# Nanobody replacements against the protease ATP23

The target was the mitochondrial inner membrane protease ATP23 from Taphrinales, possibly a single domain of it: MNPTGSPLEDYKKLSSFDQWLLSMNCLVGRASPNEQQQYRAWRDETYAQPMLDRCNKSRDFLLSSSPGVLFMLKELDKVGCGMTTEQITCGPCLSQKGGFHPDRGIRLCSNQATAQAEVEKTLMHELVHAFDRCRFKVDWRNPKHHACSEIRAASLSGECGWWREYKAGNTGVTGIARHHQACVRRRAARAVAANPAVKNLDEATFLVNSVFDSCFQDTRPFERIY

The starting nanobody, numbered sequentially along its chain, was: QVQLQESGGGLVQAGGSLRLSCAVSGSTFSINEFGWYRQAPGKQREFVASIFSIGVTNYRDSVKGRFTISRDNAKNTVYLQMNSLKPEDTAVYYCNAADPSYGGGSFFPAYWGQGTQVTVSS

All structures and binding effects described here were computed, and none was observed experimentally.

## G104S

Relative to the starting baseline, G104S was predicted to weaken the interaction with the target. The binder's G104, in CDR3, had only grazed target Q96, A191 and A194, and serine merely added a light touch on E150. Nearby, binder S106 gained a hydrogen bond to target H146 but stopped packing against H129. Serine may have restricted a flexible turn for little return, though the contacts did not settle the cause. The baseline stayed.

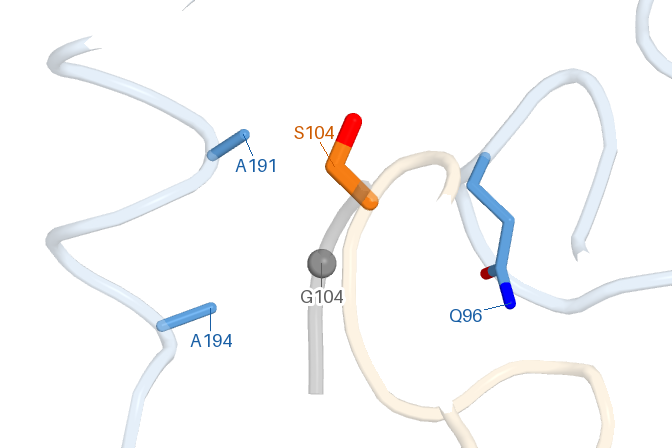
G104S is shown near target Q96, A191 and A194, with the old side chain in gray, the new one in orange and target residues in blue. In every panel, a dashed line is a polar contact in that particular model; the text goes by what most predictions agree on, which may be fewer bonds.

## N58K + S106T

Predicted engagement of the target by the N58K + S106T candidate fell sharply, and it was dropped. No reliable pose emerged. In CDR2, N58 had packed against target L52 and hydrogen-bonded to N56 and the backbone of C90. In CDR3, S106 had paired its backbone with target F100 and hydrogen-bonded to E126 and H129. A long, charged lysine or a branched threonine could have upset these close polar fits, but their effects were not separated.

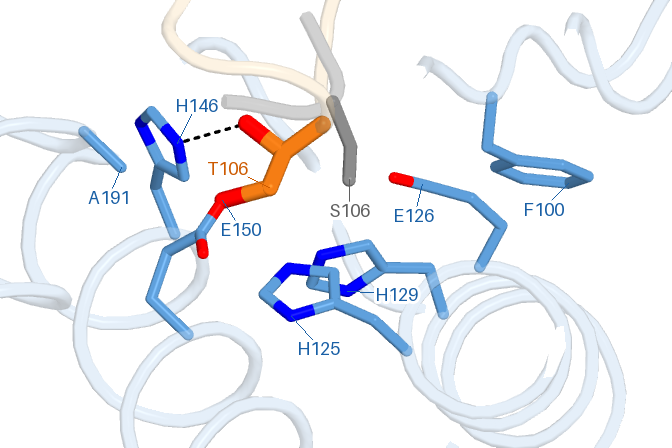
S106T is shown among target F100, E126, H129, H146 and E150.

## T57S + G104F

Modelled binding with T57S + G104F held about level, leaving the baseline in place. Position 57, in CDR2, brushed target Q49 and L52 with either side chain. Phenylalanine at binder 104 only skimmed target H146, E150 and A191, while the binder lost packing from S106 to H129 and from F108 to G99. The ring apparently found room without finding a snug seat.

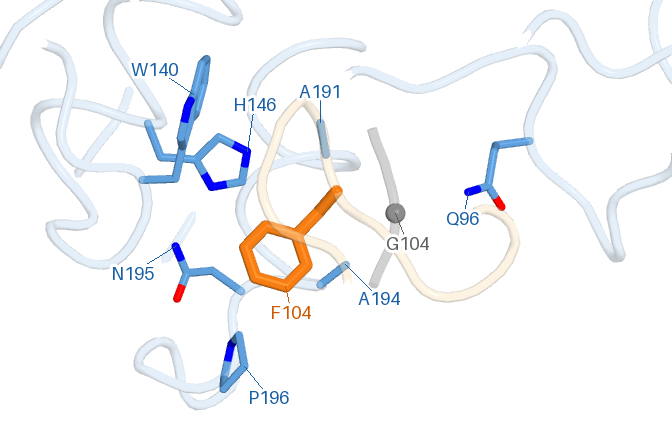
G104F is shown near target W140, H146, A191 and P196.

## T57E + N96Y

Compared with the baseline, T57E + N96Y made the predicted interaction much weaker. The candidate had no dependable pose and was set aside. Binder T57 had made little contact, whereas N96, at the base of CDR3, had packed against and hydrogen-bonded to target R104. That arginine also met binder E33, Y37, F108 and W112, so tyrosine may have overcrowded the site. The new charge at 57 could also have contributed.

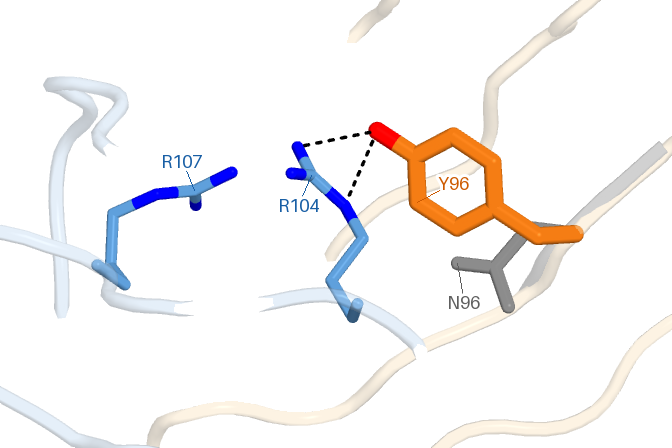
N96Y is shown beside target R104 and R107.

## E33W + F52I

Engagement by the E33W + F52I candidate was computed to wane severely, and it was not kept. The binder could no longer be placed with confidence. Its E33, in CDR1, had formed salt bridges with target R104 and R107, while F52, in CDR2, had lain against G91, P92 and R107. The replacements removed both a negative charge and a flat ring that suited this arginine-rich surface, and either loss might have mattered.

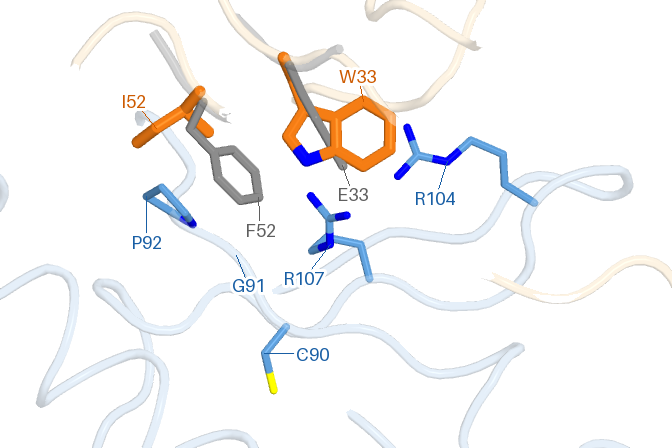
E33W + F52I is shown near target G91, P92, R104 and R107, with the candidate laid onto the baseline's pose.

## N58L + S101Y

Binding with N58L + S101Y was expected to stay about the same, so the baseline remained. Binder L58 still packed against target L52 but could not make asparagine's hydrogen bonds. In CDR3, S101 had packed against target L94 and bonded to its backbone. Tyrosine instead lay against Q96, G98 and G99, with a backbone hydrogen bond to Q96.

The pose shifted, and binder E46, F47 and V56 lost packing against target E86, T89 and A48, respectively. The new contacts may have offset these losses, and the N58 hydrogen bonds appeared dispensable in this combination.

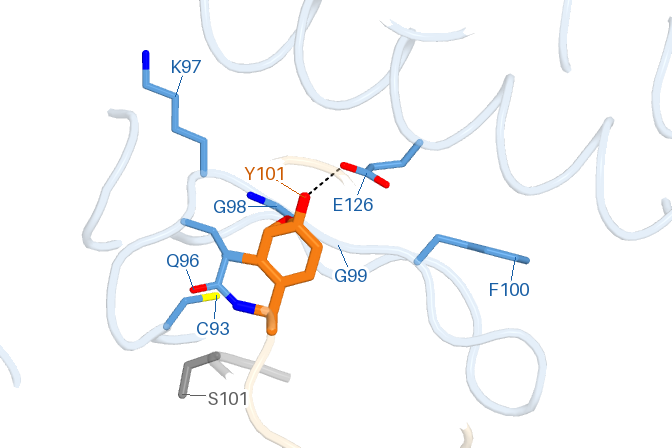
S101Y is shown near target Q96, G98 and G99.

## S106E

Relative to the baseline, S106E made the modelled interaction neither stronger nor weaker, and it was not adopted. Glutamate kept a hydrogen bond to target H129 and added packing against W140. It gave up serine's bonds to E126 and the F100 backbone, and brought its negative charge close to E150. Binder F107 gained packing on target N195, while F108 lost it on F100. The site seemed to tolerate a longer polar residue, with gains and costs roughly cancelling.

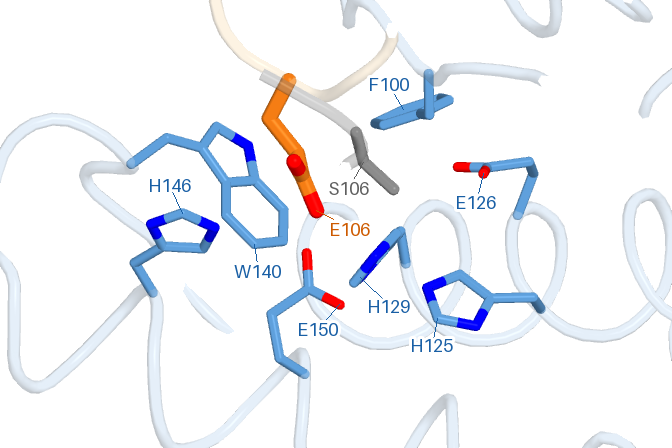
S106E is shown among target F100, E126, H129, W140 and E150.

## P109N

Predicted engagement by the P109N candidate intensified, and it became the baseline. Neither proline nor asparagine at this CDR3 position made a stable contact with the target. Elsewhere, binder P100 moved its packing from target R107 to L94, and S101 lost its hydrogen bond and packing with L94. These contacts did not explain the gain. Removing proline's backbone constraint may have let the loop settle more comfortably.

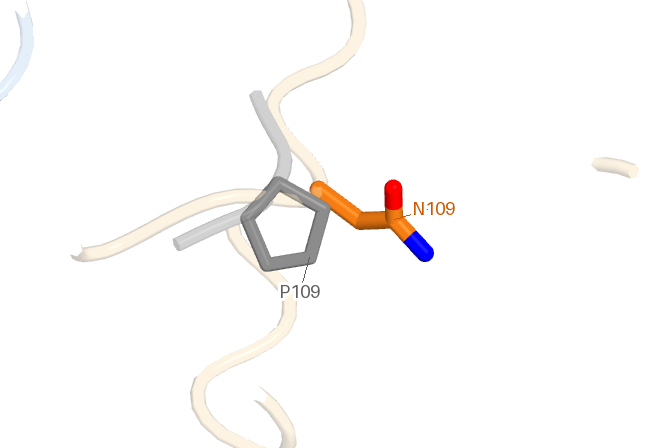
P109N is shown with no target residue close enough to be drawn.

## E33Q + P100A

Computed binding with E33Q + P100A worsened greatly, with no trustworthy pose, and the P109N baseline stood. Glutamine preserved the approximate size of binder E33 but lacked the charge for salt bridges to target R104 and R107. Alanine removed the CDR3 proline ring that had rested on target L94. Together with E33W + F52I, this suggested that the acid mattered, although position 33 was never changed alone.

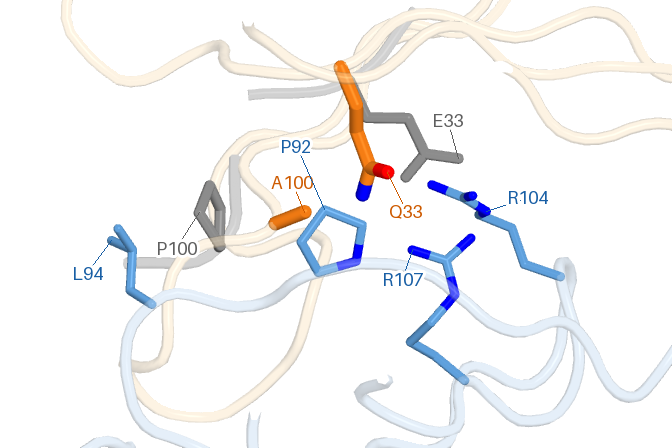
E33Q + P100A is shown near target P92, L94, R104 and R107, with the candidate laid onto the baseline's pose.

## V56Y + G104F

Against the baseline, V56Y + G104F was predicted to make the interaction far weaker, and it was discarded. Binder V56, in CDR2, had fitted against target A48, Q49 and P92, whereas tyrosine packed only on L52. Binder F104 now packed against target W140, H146, N195 and P196, where glycine had made only glancing contacts, so added packing did not guarantee a better result. The earlier tolerance of G104F cast suspicion on the bulky tyrosine, but that test had involved a different partner and baseline.

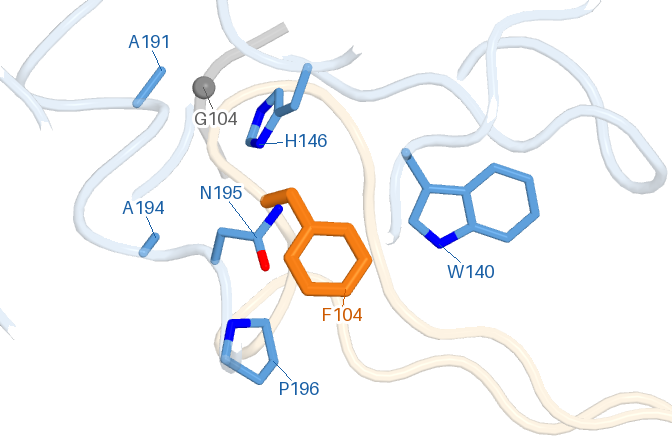
G104F is shown near target W140, H146, N195 and P196, with the baseline binder laid onto the new pose.

## P100I + G105P

Modelled engagement by the P100I + G105P candidate strengthened, and both CDR3 replacements joined P109N in the baseline. Isoleucine at binder 100 packed against target C93, where proline had met L94. At binder 105, glycine had skirted target G99, F100, E126 and H129, and proline lay just as lightly near Q96, G98, G99, E126 and A191. Isoleucine may have supplied a better hydrophobic fit, and proline may have steadied the loop, but neither could be credited individually.

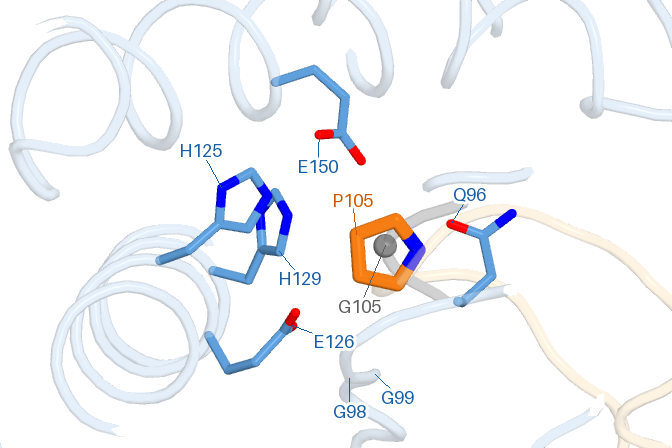
G105P is shown near target Q96, G98, G99, E126 and H129.

## Y102F + S106R

Binding with Y102F + S106R was predicted to worsen, so neither CDR3 replacement was retained. Binder Y102 had packed on target P196, while phenylalanine found no steady partner. Binder S106 had packed on target H129 and, in this baseline, hydrogen-bonded to E150. Arginine instead rested against A194, apparently unable to exploit the nearby acids. Binder P105 gained packing on target H146, but framework R45 lost a backbone hydrogen bond to target Q87.

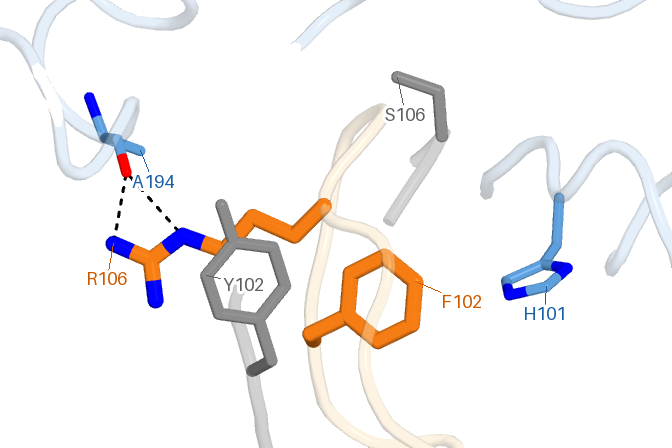
Y102F + S106R is shown near target H101 and A194, with the baseline binder laid onto the new pose.

## S101R + Y102T

Relative to the baseline, S101R + Y102T left the computed interaction about as strong, and the baseline was kept. Binder S101 had only brushed target L94, and both new residues merely grazed Q96. The packing of binder Y102 on target P196 disappeared without a clear net cost, suggesting that it was not essential.

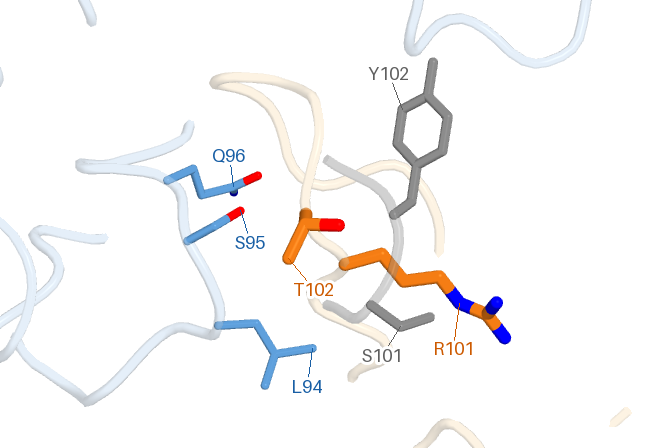
S101R + Y102T is shown near target L94, S95 and Q96, with the baseline binder laid onto the new pose.

## V56L + S101D

Predicted engagement by the V56L + S101D candidate increased, and both replacements were carried forward. Leucine at binder 56 kept valine's contacts with target A48, Q49 and P92 and also reached L52, which tyrosine had met only at the expense of the others. Aspartate at binder 101 turned a light touch on target L94 into packing and hydrogen-bonded to Q96. Binder I54 and W112 lost packing on target P92 and D103, respectively. Better aliphatic filling and the new polar contact were both plausible causes.

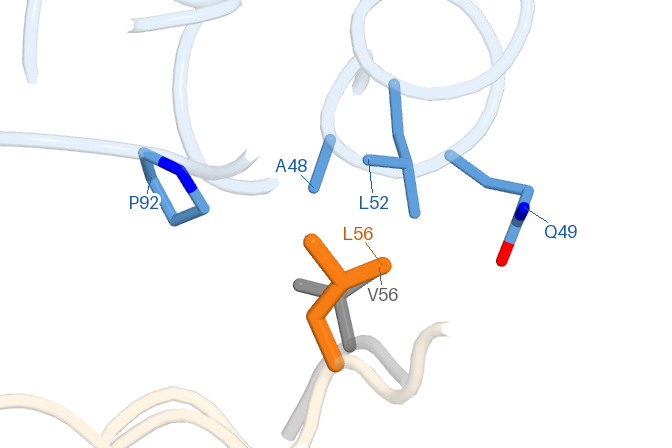
V56L is shown against target A48, Q49, L52 and P92.

## The resulting design

The best design combined V56L, P100I, S101D, G105P and P109N. It was predicted to bind far better than the start, with a confidently modelled interface.

Its sequence was: QVQLQESGGGLVQAGGSLRLSCAVSGSTFSINEFGWYRQAPGKQREFVASIFSIGLTNYRDSVKGRFTISRDNAKNTVYLQMNSLKPEDTAVYYCNAADIDYGGPSFFNAYWGQGTQVTVSS

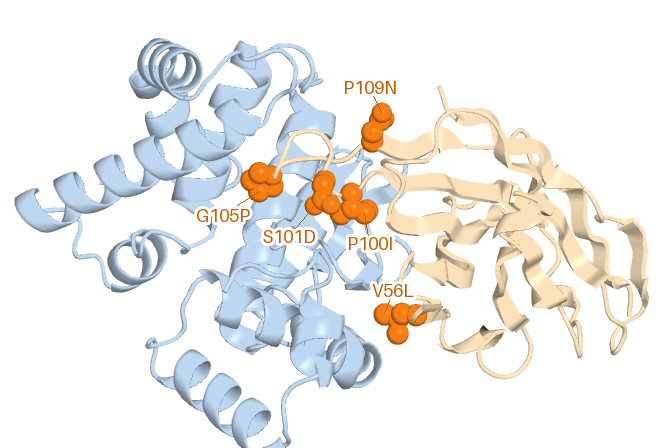
The whole final complex is shown with the target in pale blue, the binder in pale orange and side chains that differ from the start as orange spheres.

## What the predictions favored

The predictions favored keeping the binder residues around target R104 and R107: an acid at 33, a compact hydrogen-bonding asparagine at 96, and aromatics at 37, 52, 108 and 112. Every candidate that altered 33, 52 or 96 lost its reliable pose, though each carried paired replacements. Binder F47 and R60, which met target E86 through backbone pairing and a salt bridge, were never varied.

In CDR2, the preferred combination placed leucine at 56 against target A48, Q49, L52 and P92, and kept N58 bonded to target N56 and C90. In CDR3, it placed hydrophobic I100 against target C93 and R107, polar D101 beside Q96, and aromatic F107 against W140 and H146. Serine at 106 paired its backbone with target F100 and bonded to H146 and E150, although glutamate had been tolerated earlier. Loop shape also seemed to matter, with glycine retained at 104, proline introduced at 105 and asparagine preferred to proline at 109.

The predictions argued against serine at binder 104. Less firmly, because the replacements came in pairs, they discouraged losing the charge at 33, tyrosine at 56 or 96, lysine at 58, and threonine or arginine at 106.